# Side chains at the interface of a macro domain minibinder

Target, a macro domain-containing protein from the TACK group: MVQTRFKIGNVTVRLIQGDITEQDVDVIVNAANSYLKHGGGVALAIVRKGGEIIQKESDEWVKRNGPVPEGEVAVTTAGKLKAKYVVHAVGPKFGDPEGDVKLRNAIRNSILKAEELGQSSIALPAISTGIYGYPYERCAQIMADIVKELSPSLNNLKEIRVVLWGQEAFETFRRIFHEKLSGYTSSCD

Starting binder, 91 residues: MTFEEKVKEAAKLVKEGNPKNATKIFALAVQALKMVDISKEQRMKVIHAAEMFLDPWEEDESEWTPEDRRKHKEAKKEFLRQLKILWKAKQ

This is the structural model for those sequences.
């Protein structure tokens, strides 16, 4: 049986096929570009559901700090979303020799930012798998590694959701997480 | 493909306007950027212009408002301009 729920330290990790904007979590992670111009995919869905304040705060962030480097994150409020914050993570483009390092950093920094903010739950999308071209398989491998690496050291975060829109992405993530996190499967109660 | 071939192909595909080519267009631009010695600021301008043109295609065009269409036309012009600047940077 392929599992969709894992327990690592005190953190529950869940794979979910669904809409990240509907998640009832403290932090929603956006798959953002460096200028935080939310024009398509997850980014546009976040602004449509959460409201224009998210785009306004994004624009102010870039004006104050400059464009977000690949591997780094920015934070805004979440507007009308159920979350308290949106963490805007900028992933790498596929084919970059440093792409895997940058993708690890984007995921790591998203999780650590939510921890720093004192939040209990986070939902992440498949960062870099849109026009940036990262294969779902490679993103899942990296995501599983980072979640495994960080979860034992987290004090505030108790739940990490990895939310995949489509069946192909979800099944790929489920297979890879089963392979890489088999020692951490959680039985249903 | 050479630098020149990548930039020409990217520009050709941008002009054709087929959303199925979005990932290919982006990959060509990124690959061309690796083959030229320009500032980080100039690299980010090319990438930003590409994103502004390509990101809207993650949505079906039937869902676009007239303002979305107008913004997309302007993004197309700017991306082609940045590709021309990129072309000249290696000449």
């Amino acid at each position: 049986m392929v599992q969709t729920r894992f327990k690592i330290g005190n953190v529950t990790v869940r794979l979910i096929q669904g809409d990240i904007t509907e998640q009832d979590v403290d932090v929603i992670v956006n798959a953002a570009n460096s200028y935080l111009k939310h024009g398509g995919g997850v980014a546009l869905a976040i602004v449509r559901k959460g409201g224009e304040i998210i785009q306004k705060e994004s624009d102010e962030w870039v004006k104050r700090n400059g464009p977000v480097p690949e591997g780094e994150v920015a934070v805004t409020t979440a507007g009308k979303l159920k979350a308290k914050y949106v963490v805007h993570a900028v992933g790498p483009k596929f084919g970059d020799p440093e792409g895997d390092v940058k993708l690890r950093n984007a995921i790591r920094n998203s999780i650590l930012k939510a921890e720093e903010l004192g939040q209990s739950s986070i939902a992440l999308p498949a960062i870099s798998t849109g026009i940036y071209g990262y294969p779902y398989e490679r993103c899942a491998q990296i995501m599983a590694d980072i979640v495994k690496e960080l979860s034992p050291s987290l004090n505030n975060l108790k739940e990490i959701r990895v939310v995949l829109w489509g069946q192909e992405a979800f099944e790929t993530f489920r297979r890879i997480f089963h392979e890489k996190l088999s020692g951490y499967t959680s039985s249903c109660d | 493909m050479t630098f020149e071939e990548k930039v020409k192909e990217a520009a050709k595909l941008v002009k054709e306007g087929n959303p199925k080519n979005a990932t290919k267009i982006f990959a060509l631009a990124v690959q061309a950027l690796k083959m030229v010695d320009i500032s980080k600021e100039q690299r980010m301008k090319v990438i930003h212009a590409a994103e502004m043109f390509l990101d809207p295609w993650e949505e079906d065009e039937s869902e676009w408002t007239p303002e979305d269409r107008r913004k997309h036309k302007e993004a197309k012009k700017e991306f082609l301009r940045q590709l021309k600047i990129l072309w000249k940077a290696k000449q």

The site is built mostly from target loops. One stretch carries Asn33, Tyr35, Lys37 and a glycine run, Gly39 to Gly41. Another spans Thr129 to Gly133 and presents Ile131 and Tyr132. The target also contributes Pro67, Lys93 and Gly95 from loops, and Leu44 and Arg48 from a helix.

Nothing here rests on binding measurements: every structure and outcome is predicted. Each mutant is compared with the parent sequence, meaning the best binder up to that point.

## Helix 2 and the edges of the site

The first mutant carries F26M, replacing a binder phenylalanine that rests against the target's Lys93, Ile131 and Tyr132. It is favored by the calculation and becomes the parent sequence. Met26 only grazes those residues, so the contacts do not explain the gain.

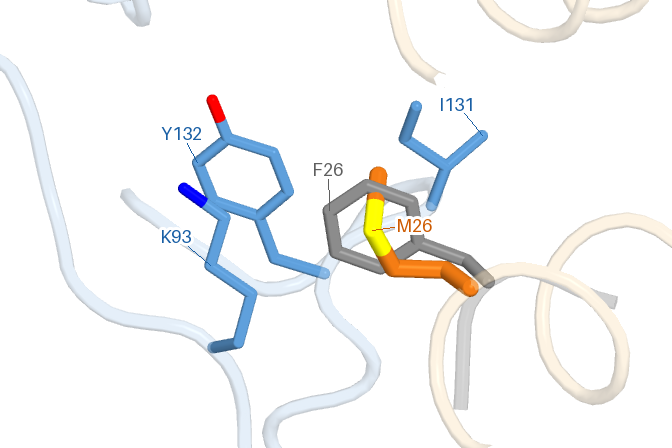
F26M beside target Lys93, Ile131 and Tyr132, with the old side chain gray, the new one orange and target residues blue. The close-ups each come from a single predicted structure, whose polar contacts are dashed; the discussion ignores those that don't recur across predictions.

T23K and D68E come together. Binder Thr23 brushes target Gly130, Ile131 and Gly133, while Asp68, on binder helix 4, has no lasting partner. The pair is predicted to boost binding, and both are kept. Lys23 lies against target Gly130, Glu68 forms a salt bridge with target Arg48, and binder Met26 settles onto target Ile131. Longer side chains may reach the target more easily, though this mutant cannot apportion the credit.

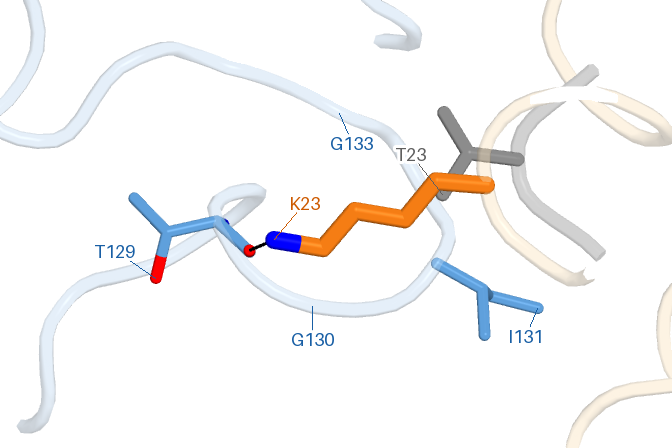
T23K with target Thr129, Gly130, Ile131 and Gly133.

The next mutant combines M26F with P66E. Binder Met26 now sits on target Ile131 and Tyr132, and binder Pro66 makes no regular contact. It comes out behind in the prediction and is dropped. Phe26 adds contact with target Lys93 and Glu66 finds no partner. Meanwhile binder Val30 leaves Lys93, and binder Asp55 loses target Asn33 and Gly39, which may outweigh the addition.

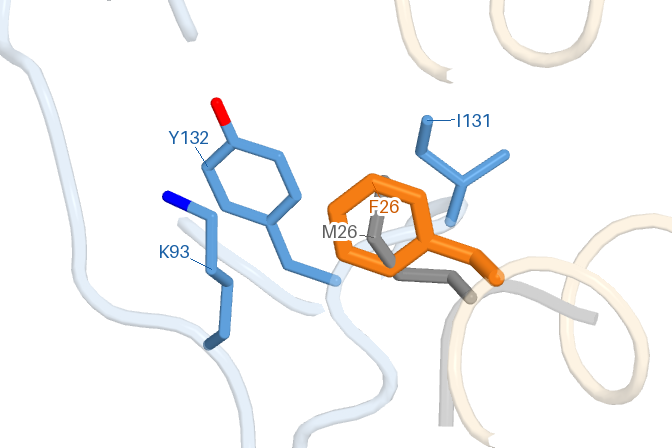
M26F with target Lys93, Ile131 and Tyr132.

## Around target Asn33, Lys93 and Tyr132

E51L and D55I exchange two binder carboxylates for hydrocarbon. Glu51 touches target Asn33, pairs with Lys93 and hydrogen-bonds to Tyr132; Asp55 hydrogen-bonds to target Asn33 and touches Gly39. The calculation strongly disfavors this mutant, and the parent sequence stands. No reliable bound arrangement emerges, plausibly because neither new side chain can satisfy those polar partners.

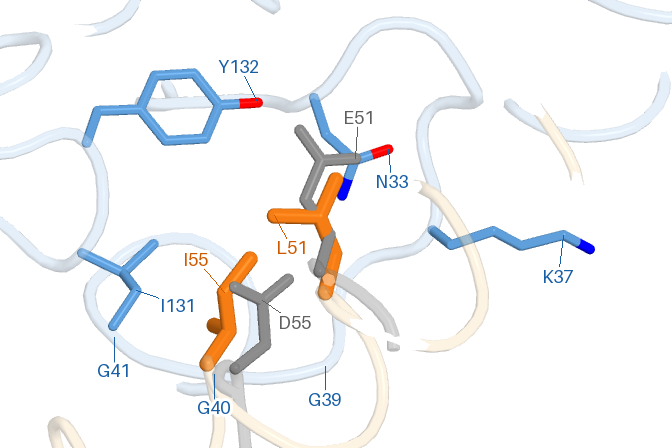
E51L and D55I with target Asn33, Lys37, the glycine run, Ile131 and Tyr132.

Made alone, M26F again removes the methionine from target Ile131 and Tyr132. It is predicted to diminish binding, so Met26 stays. The ring reaches target Lys93, and binder Val30 and Asp55 lose the same contacts as before, showing that those losses do not require P66E. A rigid ring may seat the binder less comfortably than flexible methionine.

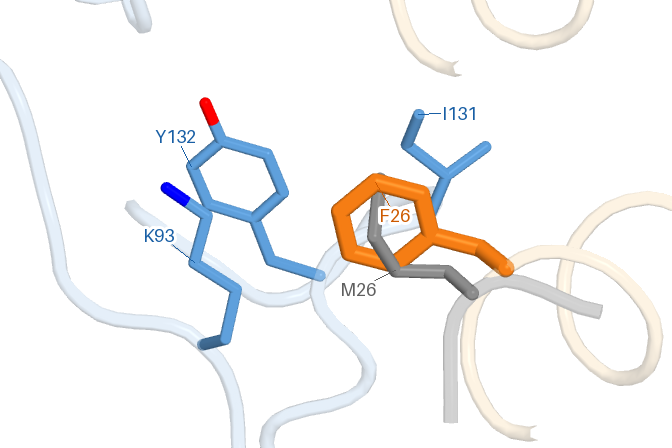
M26F beside target Lys93, Ile131 and Tyr132.

## The glycine run and target Tyr35

P56N and E58I alter binder helix 3, where Pro56 skims target Gly39 and Glu58 lies against target Gly40, Gly41 and Ile131. The combination is predicted to be very harmful and is discarded. Asn56 hydrogen-bonds to the Gly39 backbone, but Ile58 has no stable contact, and binder Glu59 loses target Gly41 and Leu44. The new bond apparently cannot repay the loosening nearby.

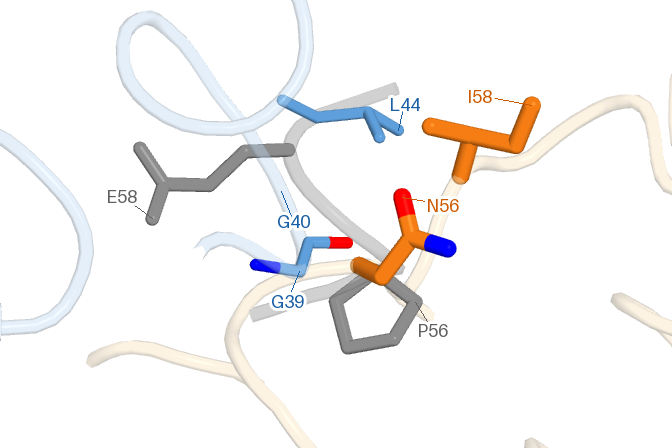
P56N and E58I with target Gly39, Gly40 and Leu44, the old binder overlaid on the new pose.

H48M replaces the binder histidine that leans on target Tyr35. This mutant falls far behind in the prediction, and His48 is retained. Met48 still meets Tyr35, yet binder Met26, Met44 and Glu51 lose their packing against target Tyr132, Pro67 and Asn33, respectively. The flat, polar ring may help position the binder as a whole.

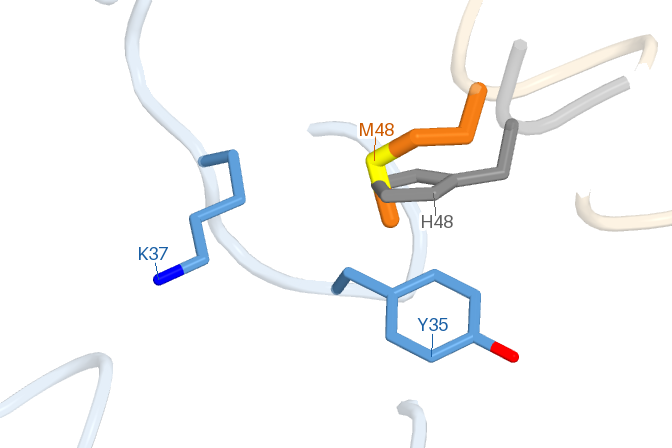
H48M with target Tyr35 and Lys37.

With P56Y, an aromatic side chain replaces the proline that lightly touches target Gly39. Predicted binding is greatly diminished, and the substitution is not kept. Tyr56 presses on Gly39 while binder Glu58 loses target Gly40. Both replacements of Pro56 thus gain contact in mutants that fare poorly, suggesting that compact proline better suits the neighboring packing.

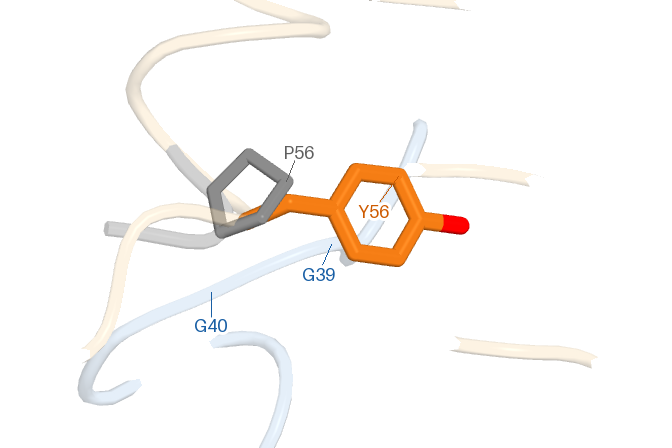
P56Y with target Gly39 and Gly40.

M44V and M52L put branched side chains in place of two binder methionines. Met44 spans target Tyr35 and Pro67, and Met52 rests on target Lys37. The pair is heavily disfavored by the calculation, so both methionines remain. Val44 keeps only Tyr35, Leu52 falls out of contact, and binder Asp55 and Glu58 lose packing on the glycine run. Lost reach is a likely cause, at either position or both.

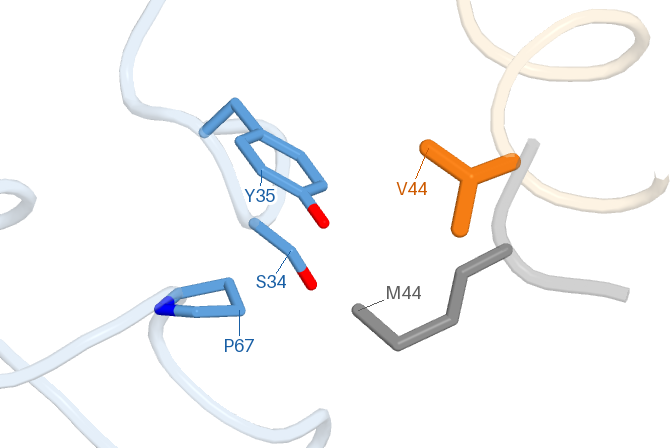
M44V with target Ser34, Tyr35 and Pro67.

## Helix 3 and the side facing target Arg48

E59M changes a binder loop glutamate that hydrogen-bonds to the backbone of target Gly41, touches Leu44 and forms a salt bridge with Arg48. It is predicted to be helpful and joins the parent sequence. Met59 nestles against Leu44 and Arg48. New hydrogen bonds link binder Glu58 to the backbone of target Ile131, and the backbone of binder Glu63 to Arg48. Methionine probably suits the leucine and the arginine's hydrocarbon stem, while binder Glu68 still supplies a countercharge.

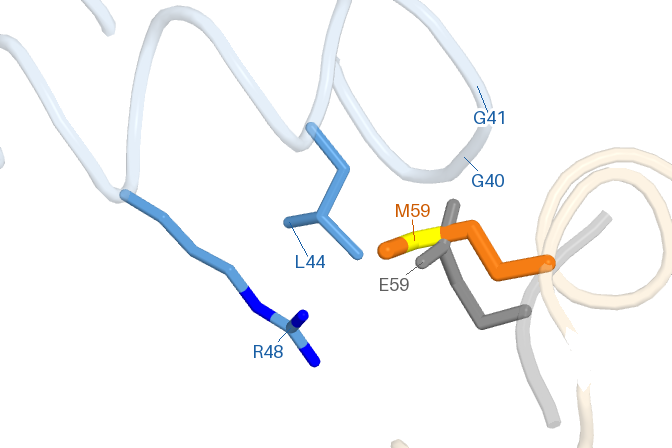
E59M with target Gly40, Gly41, Leu44 and Arg48.

M52G and L54A trim binder side chains that contact target Lys37 and Ile131, respectively. The mutant comes out behind in the prediction and is set aside. Gly52 has no partner, Ala54 still meets Ile131, and binder Met26 loses target Tyr132. Less buried surface, or glycine's tendency to loosen a helix, could be responsible.

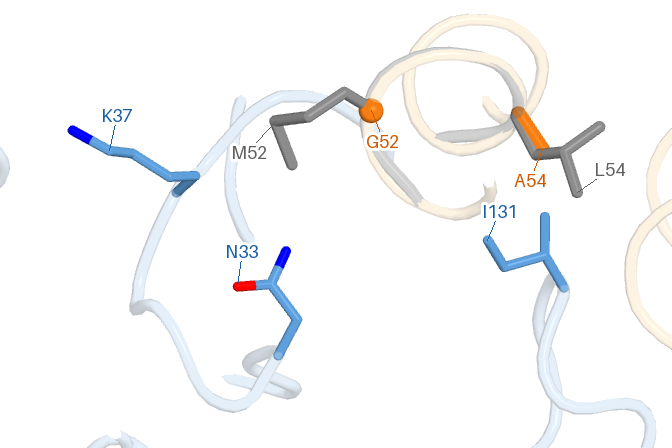
M52G and L54A with target Asn33, Lys37 and Ile131.

D55P is paired with E63R. Binder Asp55 engages target Asn33 and Gly39, and the backbone of binder Glu63 bonds to target Arg48. The calculation disfavors the pair by a wide margin, and neither is kept. Pro55 touches target Gly40 but lacks the Asn33 bond, Arg63 scarcely reaches Arg48, and binder Met59 loses that arginine. Proline may distort the helix and the arginines may repel, but these effects cannot be separated.

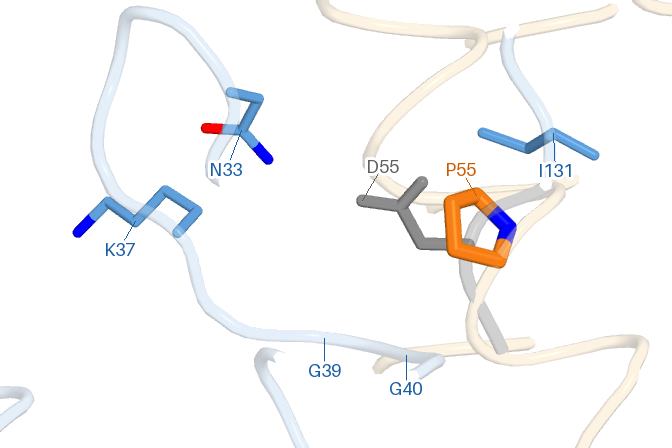
D55P with target Asn33, Lys37, Gly39, Gly40 and Ile131.

F53Y adds a hydroxyl to a binder ring with no persistent target contact. It is predicted to be harmless, ranking about level with the parent sequence, which keeps Phe53. Tyr53 also stays clear of the target, which probably explains the indifference.

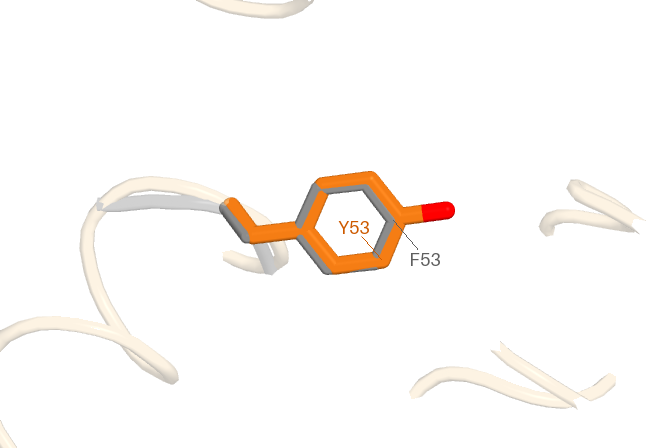
F53Y, with no target residue near enough to draw.

E68D shortens the binder side chain that forms a salt bridge with target Arg48. It is predicted to diminish binding, so Glu68 stays. Asp68 preserves the bridge, but the backbone bond from binder Glu63 to Arg48 disappears. Glutamate's extra methylene may let the arginine satisfy both partners at once.

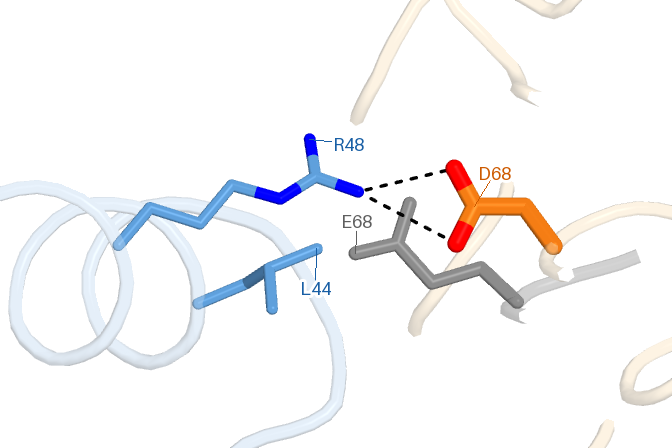
E68D with target Leu44 and Arg48.

## Around target Ile131 and Tyr132

E51L alone removes the binder carboxylate that engages target Asn33, Lys93 and Tyr132. The mutant lands far behind in the prediction and is rejected. The binder can no longer be placed with confidence, even with its Asp55 intact. The salt bridge and hydrogen bond of Glu51 therefore appear to anchor the interface.

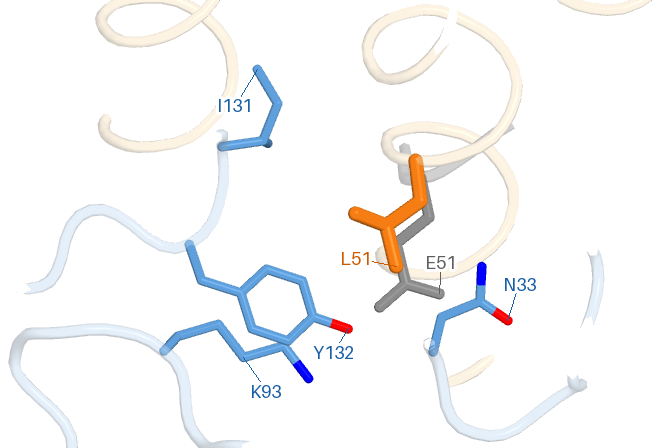
E51L with target Asn33, Lys93, Ile131 and Tyr132.

K23E reverses the charge of binder Lys23, which in this parent sequence only brushes target Thr129, Gly130, Ile131 and Gly133. The substitution is predicted to be harmful, and lysine is retained. Glu23 rests on Ile131, while binder Met26 loses target Tyr132. Lysine may suit this loop because it can donate hydrogen bonds to backbone carbonyls, which a carboxylate cannot.

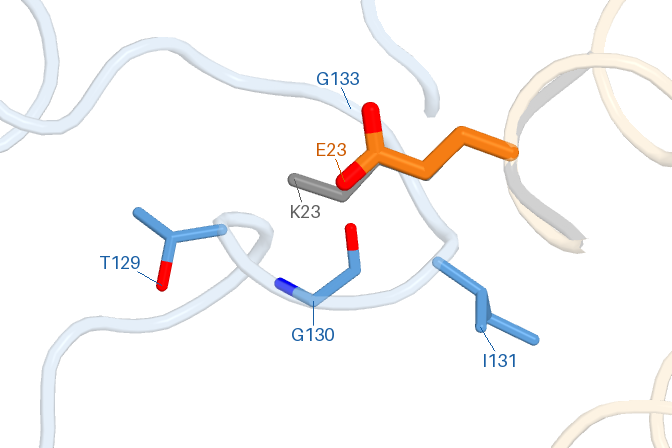
K23E with target Thr129, Gly130, Ile131 and Gly133.

D55E and E58L are made together. Binder Asp55 bonds to target Asn33 and touches Gly39, while binder Glu58 lies against target Ile131 and bonds to its backbone. The calculation favors the pair, and both are carried forward.

Glu55 keeps the aspartate's contacts, adds a hydrogen bond to the Gly39 backbone and reaches Ile131. Leu58 covers target Gly40, Gly41, Gly130 and Ile131, and binder Met59 shifts from target Arg48 to Gly41. The longer acid and the leucine seem to fit between the two target loops, though neither is tested alone. Hydrophobicity is no guarantee, since the earlier Ile58, with a different shape and different neighbors, fails to hold contact.

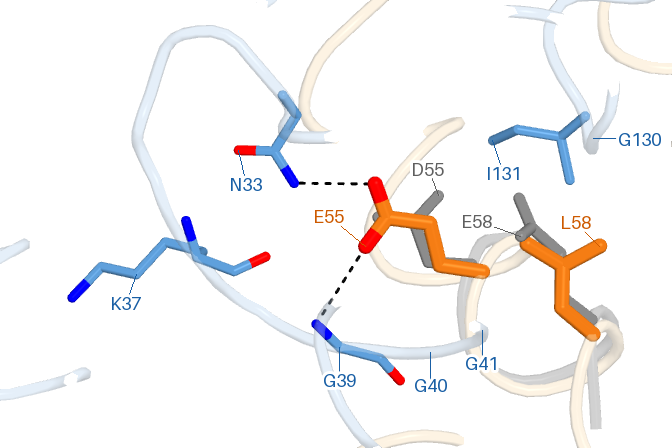
D55E and E58L with target Asn33, Lys37, the glycine run, Gly130 and Ile131.

## The whole interface

The best design carries T23K, F26M, D55E, E58L, E59M and D68E. It comes out far ahead of the starting binder in the prediction, with a confidently modelled interface.

Its sequence: MTFEEKVKEAAKLVKEGNPKNAKKIMALAVQALKMVDISKEQRMKVIHAAEMFLEPWLMDESEWTPEERRKHKEAKKEFLRQLKILWKAKQ

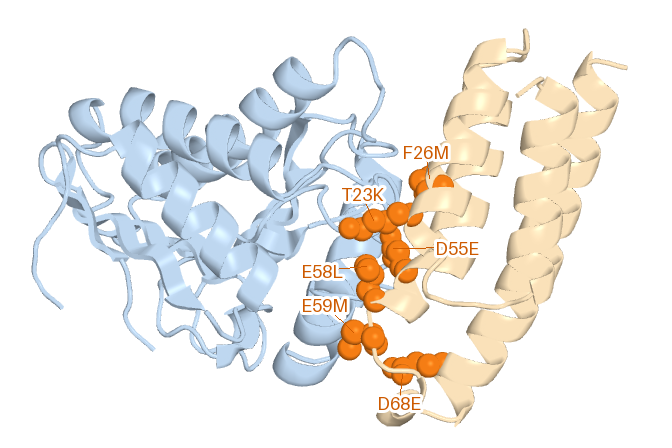
The final complex, target pale blue and binder pale orange, with side chains that differ from the start as orange spheres.

The predictions favor a polar center on binder helix 3: Glu51 for target Lys93 and Tyr132, and Glu55 for target Asn33 and the Gly39 backbone. Around it they favor nonpolar side chains with enough reach. Binder Met26, Leu54 and Leu58 gather around target Ile131, and binder Met59 covers target Gly40, Gly41 and Leu44. Binder Met44, His48 and Met52 meet the patch formed by target Tyr35, Lys37 and Pro67.

At the edges, the preferred binder residues are long and charged, with Lys23 bonding to the backbone of target Thr129 and Glu68 pairing with target Arg48. Binder Val30 and Lys34 contact target Lys93 and Gly95, respectively, but are never varied.

In the binder, the calculations argue most clearly against leucine at 51, methionine at 48 and tyrosine at 56, and less strongly against phenylalanine at 26, glutamate at 23 and aspartate at 68. Proline or isoleucine at 55, arginine at 63 and shorter side chains at 44, 52 and 54 also look unfavorable, although that evidence comes only from paired substitutions.